A nanobody against the EVE domain-containing protein of Catenuloplanes

The target is an EVE domain-containing protein, and the site in question sets two unlike surfaces side by side. One is strongly basic: K27, R28 and R30 lie close together, with R84, K88 and R100 also in the site. The other is the loop M101 to A105, made mostly of small residues that offer a side chain little to grip. A binder has to answer the charge and also find purchase on the small, plain loop.

Target sequence: MAHWLVQANVAAWRERADREVREWCVKRYRDRVTPGDDVVLWLTGGVGVVAVGRVTGVPYRWGDGSWHAPVEFSRRFFDAPVSRAELKGDPDFAGSAILRMPGAANPFPVTDREWQAIRKHDAART

The binder is a nanobody, numbered here sequentially along its chain, not by an antibody scheme.

Starting binder sequence: QVQLQESGGGSVQPGGSLTLSCAASGYTSSIKTMGWFRQAPGKENEGVAAINTRSGRTTYADSVKGRFTISRDNAKDTVYLRMNSLKPEDTAIYYCASDDDDSDVNGQYEYWGQGTQVTVSS

Modelled complex:
Amino acid sequence: MAHWLVQANVAAWRERADREVREWCVKRYRDRVTPGDDVVLWLTGGVGVVAVGRVTGVPYRWGDGSWHAPVEFSRRFFDAPVSRAELKGDPDFAGSAILRMPGAANPFPVTDREWQAIRKHDAART
Amino acid sequence: QVQLQESGGGSVQPGGSLTLSCAASGYTSSIKTMGWFRQAPGKENEGVAAINTRSGRTTYADSVKGRFTISRDNAKDTVYLRMNSLKPEDTAIYYCASDDDDSDVNGQYEYWGQGTQVTVSS
């Protein structure tokens, strides 16, 4: 089981807060994204992780040529994110792709150690 | 399938100049934007300059405007970053990136090079 991160612009996303998300555009690794894989939603602007979910289907091509992965974010915490600052300070996450290369296209691979770091910080708040 | 190779990095004194090159290979006809990113020690990767391969439109980070110029070879497969008036703050690994959509210095790019080190020592 692989873990993925999808990044979104915080300004554009605030107008869509709490809206049901059913897919996400993927450019990189689209041949490796698999139903049942974990996915987290990362908001820019210093926010961090705001939702956890799963890939629910095989990536498919839209009419404009772009690729999209079906996703469902079952746990959402936009008002209490696992912050970028918390994760940057965690040695199990500090070397992550999103922190190293935020200009790369979605999705970002997340290692097992990085995934467990996200879950640890999420659990510590609840 | 695009591969990018940066060159031209090195060490220079403050106030000096360097020119970086990025050669694209593979399915280069799909490329609509090429750009330069950099990552300084302890800092986040940031966009520096970008150029649209069709129109020649350029964008720059505020921190480099007036000092850096992105340009493209007429043969379409190579872009350059001419860096003048270099400062110690410009010390970073510089990455070339490309995307099949129009983009700018704030965009997200599909293909990336391995990076080339620029060091401005004082």
């Amino acid at each position: 089981m692989a873990h993925w991160l999808v990044q979104a612009n915080v300004a554009a996303w605030r107008e869509r807060a709490d809206r049901e998300v059913r897919e996400w555009c993927v450019k990189r690794y689209r041949d490796r994204v698999t139903p049942g894989d974990d996915v987290v939603l990362w908001l820019t602007g210093g926010v961090g992780v705001v939702a956890v979910g799963r890939v629910t289907g095989v990536p498919y091509r839209w009419g404009d040529g772009s690729w999209h992965a079906p996703v469902e974010f079952s746990r959402r915490f936009f008002d209490a994110p696992v912050s970028r600052a918390e994760l940057k300070g965690d040695p199990d996450f500090a070397g992550s792709a999103i922190l190293r290369m935020p200009g790369a296209a979605n999705p970002f691979p997340v290692t097992d150690r990085e995934w467990q770091a996200i879950r640890k910080h999420d659990a510590a708040r609840t | 399938q695009v591969q990018l190779q940066e060159s031209g990095g090195g060490s220079v004194q403050p106030g000096g100049s360097l020119t970086l090159s990025c050669a694209a290979s593979g399915y280069t006809s799909s490329i609509k934007t090429m750009g330069w990113f950099r990552q300084a020690p302890g800092k986040e990767n940031e966009g520096v300059a970008a150029i649209n391969t069709r129109s020649g439109r350029t964008t720059y980070a505020d921190s480099v405007k007036g000092r850096f110029t992105i340009s493209r070879d007429n043969a379409k497969d190579t872009v350059y970053l001419r860096m003048n008036s270099l400062k110690p703050e410009d010390t970073a690994i510089y990455y070339c990136a490309s995307d099949d959509d129009d983009s700018d210095v704030n965009g997200q790019y599909e293909y990336w090079g391995q990076g080339t080190q620029v060091t401005v020592s004082s």

Structures and outcomes alike are computed: every gain or loss in binding below is a forecast from models, not a measurement.

In the starting model, the binder's third loop (CDR3) does most of the work. D99 and D101 form salt bridges with target K27, E110 forms one with target R30, and Q108 and Y109 meet the target's small-residue loop. From the framework, E44 pairs with target R84, Q39 hydrogen-bonds to the backbone of R100, and N45 and W112 lie against the loop around M101. This design is the first reference.

1. The first variant carries Y109→W/D101→H, both in CDR3. In the reference, Y109 pairs backbone to backbone with target G103 and A105, while D101 holds a salt bridge with target K27. Introducing Y109→W/D101→H into the binder is predicted to lower its affinity for the target by a large margin, so the reference stays as it is. The model gives no trustworthy placement for either new residue. A likely contributor is the loss of a negative charge facing K27, though the two changes are not separated.

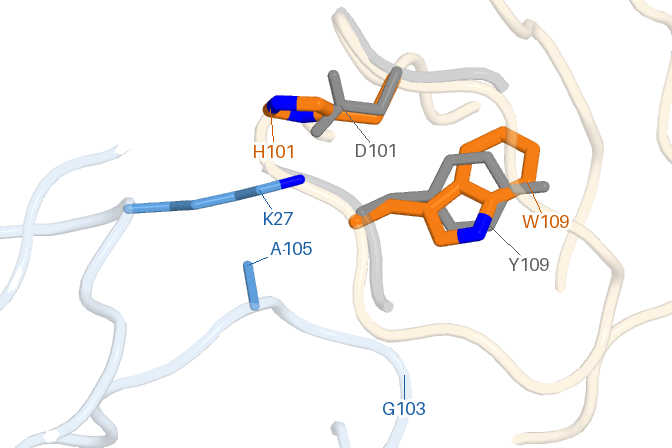
Y109→W and D101→H laid onto the earlier design's pose, with the old side chains in gray, the new ones in orange and target residues K27, G103 and A105 in blue. Each close-up shows one of several predicted models, with close polar atoms joined by dashes; the text counts only contacts that most of the models share.

2. The next variant carries Q108→W/S103→W, again in CDR3. Q108 lies against target G103, A104 and A105; S103 has no lasting contact with the target. Think of Q108→W/S103→W as a large predicted upgrade to binding; the variant becomes the new reference. W108 now rests against target Q7, A8, N9 and G103, while W103 only grazes K27. The broad aromatic surface at 108 probably accounts for much of the gain, since it covers more of the target, but no variant tests either tryptophan alone.

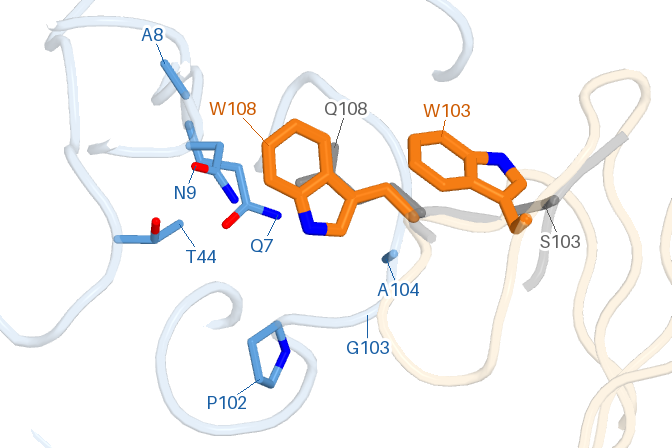
Q108→W and S103→W beside target residues Q7, A8, N9, T44, P102, G103 and A104.

3. This variant pairs R54→K in the second binding loop (CDR2) with V105→F in CDR3. Neither R54 nor V105 makes a lasting contact with the target. Against the target, the R54→K/V105→F variant is expected to perform about on par with the running best, and the reference is kept unchanged. K54 and F105 have no lasting contact either. The simplest inference is that both positions sit too far from the target for a change of side chain to matter much.

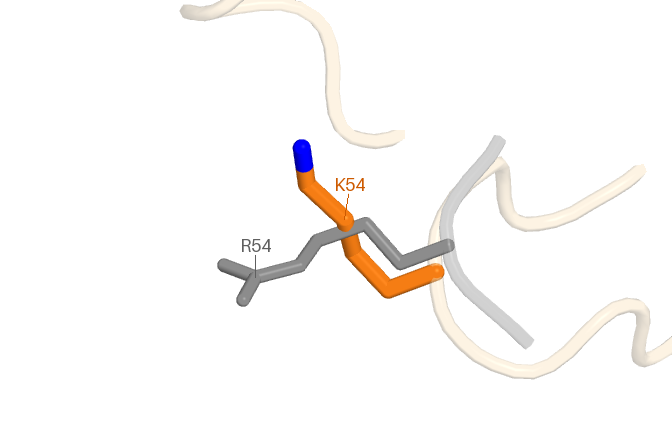
R54→K, with no target residue close enough to be drawn.

4. Here the variant is Y109→L/E110→D, two neighbors in CDR3. Y109 supplies the backbone pairing with target G103 and A105; E110 lies along target K27 and forms a salt bridge with target R30. For Y109→L/E110→D, predicted binding to the target is much lower, and the reference stands. No reliable pose emerges from which to read new contacts. Aspartate keeps the charge of E110 but is shorter, so it may reach R30 less well; how much leucine contributes is unresolved.

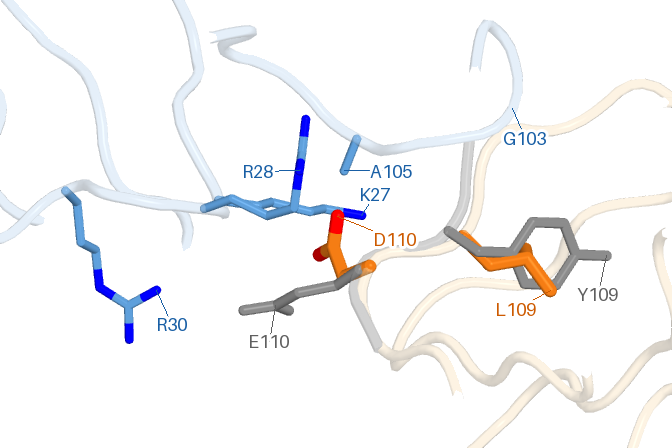
E110→D and Y109→L laid onto the earlier design's pose, near target residues K27, R28, R30, G103 and A105.

5. R54→K returns, this time with D101→E in CDR3. R54 still touches nothing on the target, and D101 forms a salt bridge with target K27. Entry — R54→K/D101→E, binder against the target: a predicted improvement on the running best, plain rather than large. Both changes are carried forward into a new reference. E101 keeps the salt bridge with K27, and the unchanged D100 now forms one too. As K54 remains clear of the target, the longer acidic side chain at 101 is the likelier source of the gain, though it is not tested alone.

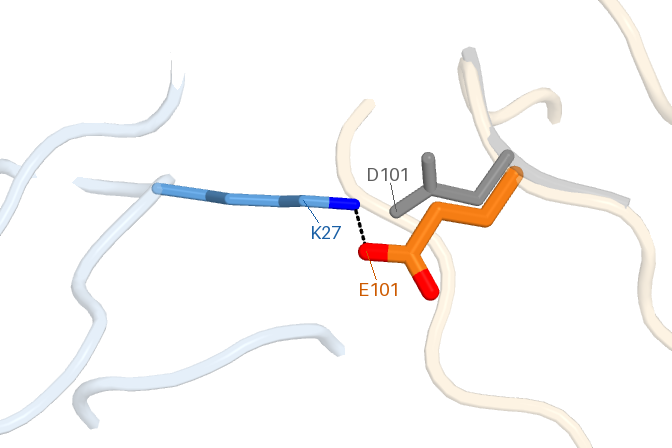
D101→E facing target residue K27.

6. Two CDR3 positions change in Y109→W/E101→G. Y109 makes its backbone pairing with target G103 and A105, and E101 its salt bridge with target K27. Introducing Y109→W/E101→G into the binder is predicted to lower its affinity for the target sharply; the reference does not move. The new residues cannot be placed with any certainty. Glycine has no side chain to offer K27, which probably hurts, but the tryptophan's share remains unknown.

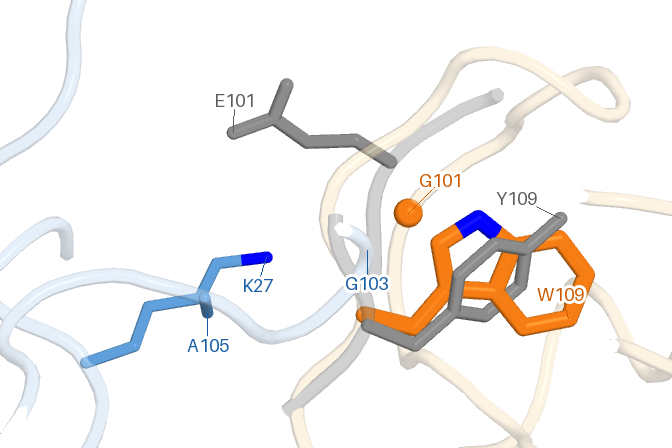
Y109→W and E101→G near target residues K27, G103 and A105.

7. The variant W108→T/Y109→S puts two small polar residues side by side in CDR3. W108 covers target Q7, A8, N9 and G103, and Y109 holds the backbone pairing with G103 and A105. Think of W108→T/Y109→S as a large downgrade to binding, as far as the models can tell. The reference is retained. The model settles on no dependable arrangement. Threonine is much smaller than tryptophan and not aromatic, so lost coverage of the target is a reasonable partial explanation.

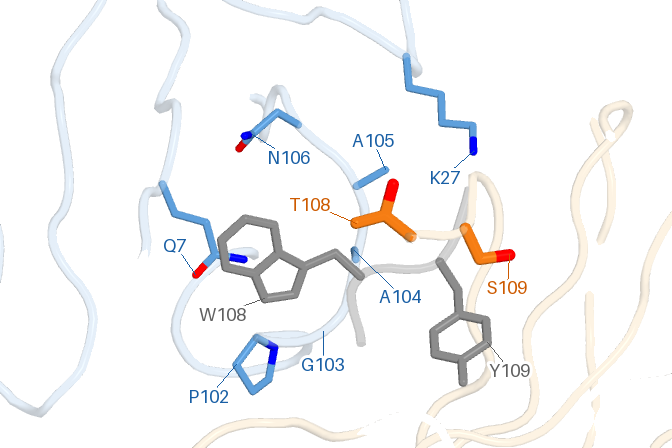
W108→T and Y109→S around target residues Q7, K27, P102, G103, A104, A105 and N106.

8. Y109→L/E110→D comes back, now on the improved reference. Y109 pairs as before with the backbone of target G103 and A105. E110 still lies along K27 and bridges to R30, and its own backbone now also hydrogen-bonds to target R28. Against the target, the Y109→L/E110→D variant is again predicted to perform far worse than the running best, which stays in place. As before, the new contacts cannot be read with confidence. The shorter acid may again be part of the problem, and the stronger background does not rescue the pair.

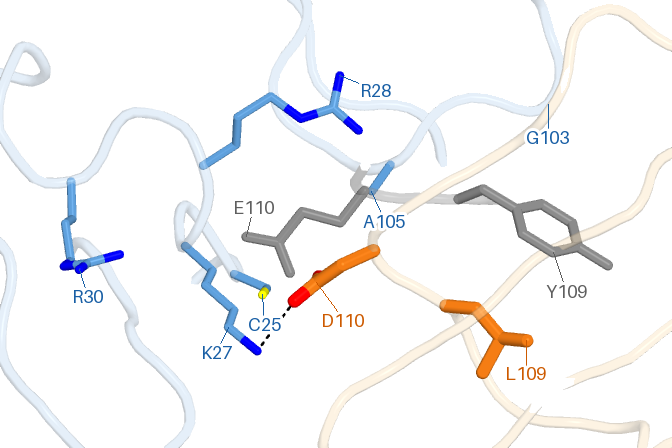
E110→D and Y109→L on the newer reference, near target residues C25, K27, R28, R30, G103 and A105.

9. D99→T/D100→V alters the two acids just before E101 in CDR3. Each forms a salt bridge with target K27. For D99→T/D100→V, binding to the target is expected to be much lower, and the reference carries on untouched. The computed pose is too uncertain to show what T99 and V100 do. Both replacements are uncharged, so the likeliest reason is that two of the negative charges facing K27 disappear at once.

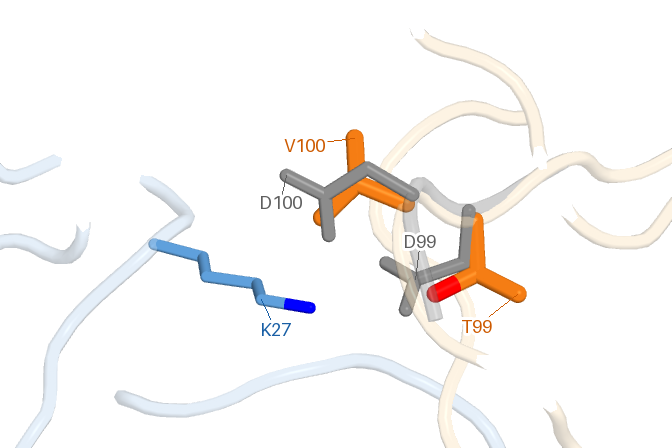
D100→V and D99→T laid onto the earlier design's pose, facing target residue K27.

10. In CDR3, W108→Q restores the starting residue at 108, and E110→V accompanies it. W108 rests on target Q7, A8, N9 and G103; E110 lies along K27, hydrogen-bonds through its backbone to R28 and bridges to R30. Entry — W108→Q/E110→V, binder against the target: a steep predicted regression from the running best, so the reference holds. No convincing pose is available for the new pair. Valine cannot form a salt bridge with R30, and glutamine gives up the aromatic surface; both losses may count.

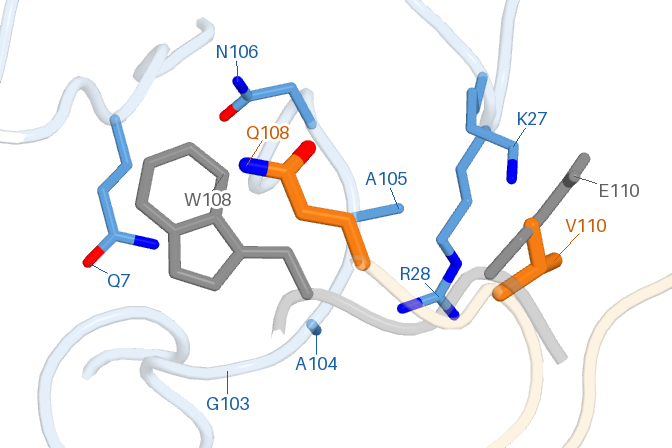
W108→Q and E110→V near target residues Q7, K27, R28, G103, A104, A105 and N106.

11. E101→D/W108→E also brings back an earlier residue, aspartate at 101. E101 bridges to target K27, and W108 covers target Q7, A8, N9 and G103. Introducing E101→D/W108→E into the binder is predicted to lower its affinity for the target greatly, and the reference stays. The contacts of the new residues are left unresolved. Since D101 served in the previous reference, suspicion falls mainly on W108→E, which swaps a broad aromatic ring for a smaller, charged side chain.

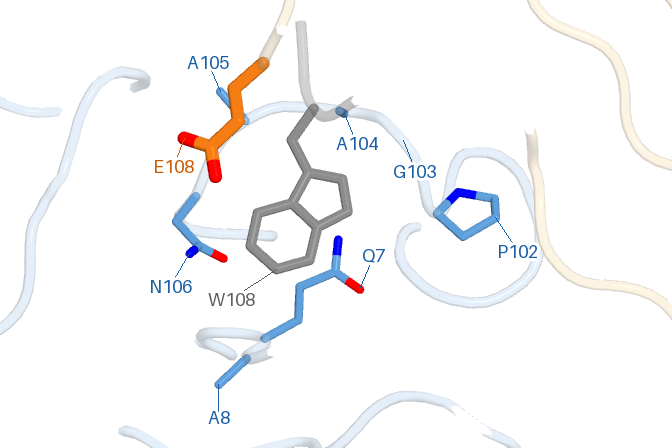
W108→E near target residues Q7, A8, P102, G103, A104, A105 and N106.

12. E101→L is joined by G107→R, both in CDR3. E101 holds its salt bridge with target K27, while G107 makes only a marginal contact with target G103. Think of E101→L/G107→R as a severe downgrade to binding, in prediction; the reference remains. Neither new residue settles into a position worth interpreting. Leucine cannot answer the charge on K27, a probable factor, while the effect of the large arginine at 107 cannot be told apart from it.

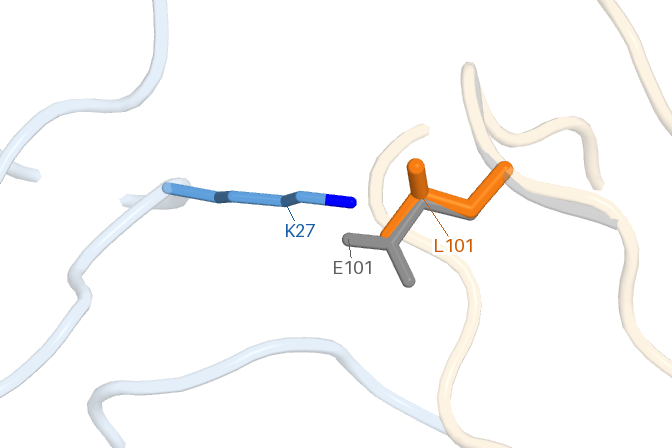
E101→L laid onto the earlier design's pose, facing target residue K27.

13. W108→N/Y109→Q places two amides in CDR3. W108 lies over target Q7, A8, N9 and G103, and Y109 makes the backbone pairing with G103 and A105. Against the target, the W108→N/Y109→Q variant is modelled as performing far worse than the running best, and the reference is unchanged. Its new contacts are too doubtful to report. Asparagine is small and polar where tryptophan is broad and aromatic, which plausibly costs contact with the target.

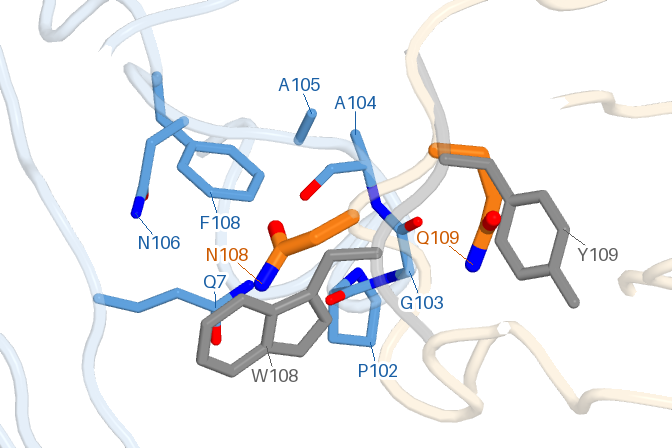
W108→N and Y109→Q laid onto the earlier design's pose, near target residues Q7, P102, G103, A104, A105, N106 and F108.

14. The variant Y109→S/D99→Q touches both ends of the CDR3 contact region. Y109 pairs through its backbone with target G103 and A105, and D99 bridges to target K27. For Y109→S/D99→Q, predicted binding to the target is far lower; the reference is kept. The model offers no firm placement for S109 or Q99. Glutamine is close to glutamate in size but carries no charge, so weaker attraction to K27 is a fair inference for part of the loss.

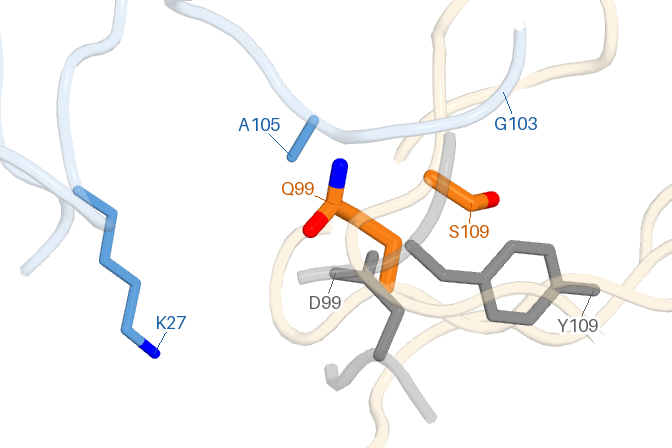
Y109→S and D99→Q near target residues K27, G103 and A105.

15. Y109→I/E110→R changes the neighboring CDR3 pair once more. Y109 provides the backbone pairing with target G103 and A105; E110 lies along K27, hydrogen-bonds through its backbone to R28 and bridges to R30. Entry — Y109→I/E110→R, binder against the target: a marked regression from the running best, by prediction, leaving the reference as it was. Again the pose is too unsure to yield contacts. Arginine puts a positive charge where the target is already positive, so repulsion is the likely cost at 110.

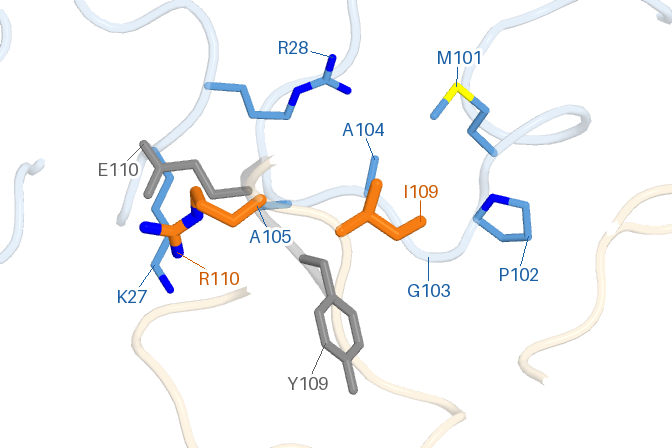
E110→R and Y109→I laid onto the earlier design's pose, near target residues K27, R28, M101, P102, G103, A104 and A105.

The best design overall is the variant from paragraph 5. It differs from the start by R54→K, D101→E, S103→W and Q108→W, and is predicted to bind far better than the starting binder.

Final binder sequence: QVQLQESGGGSVQPGGSLTLSCAASGYTSSIKTMGWFRQAPGKENEGVAAINTKSGRTTYADSVKGRFTISRDNAKDTVYLRMNSLKPEDTAIYYCASDDEDWDVNGWYEYWGQGTQVTVSS

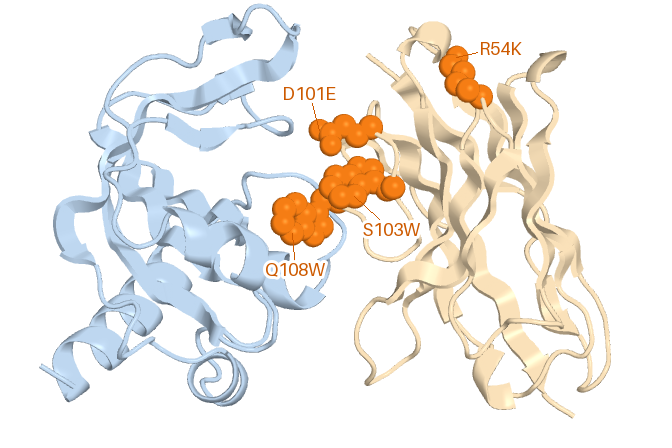
The whole final complex, with the target in pale blue, the binder in pale orange and the side chains that differ from the start as orange spheres.

What the predictions favor on this target is a CDR3 that is acidic at both ends of its contact region and broadly aromatic at 108. D99, D100 and E101 all face target K27. Every variant that removes a charge there is predicted to lose badly, though 99 and 100 are never changed alone. At 101 either acid works, with glutamate apparently the better.

Position 110 appears to need glutamate, for target K27 and R30: aspartate, valine and arginine all appear in losing pairs. Position 108 favors tryptophan over target Q7, A8, N9 and G103; glutamine, threonine, asparagine and glutamate there all come with large predicted losses, each beside a second change.

Y109 is best left alone. Tryptophan, leucine, serine, glutamine and isoleucine all accompany large losses, yet its listed contacts are made by the backbone, so they do not explain why tyrosine itself should matter.

In the framework, E44 bridges to target R84 and K88, while F37 and W112 lie against the small-residue loop. None of the three is ever varied, so keeping them is the cautious choice. Positions 54 and 105 look tolerant. The changes to avoid are neutral or basic residues facing the target's positive patch, and small or polar ones at 108.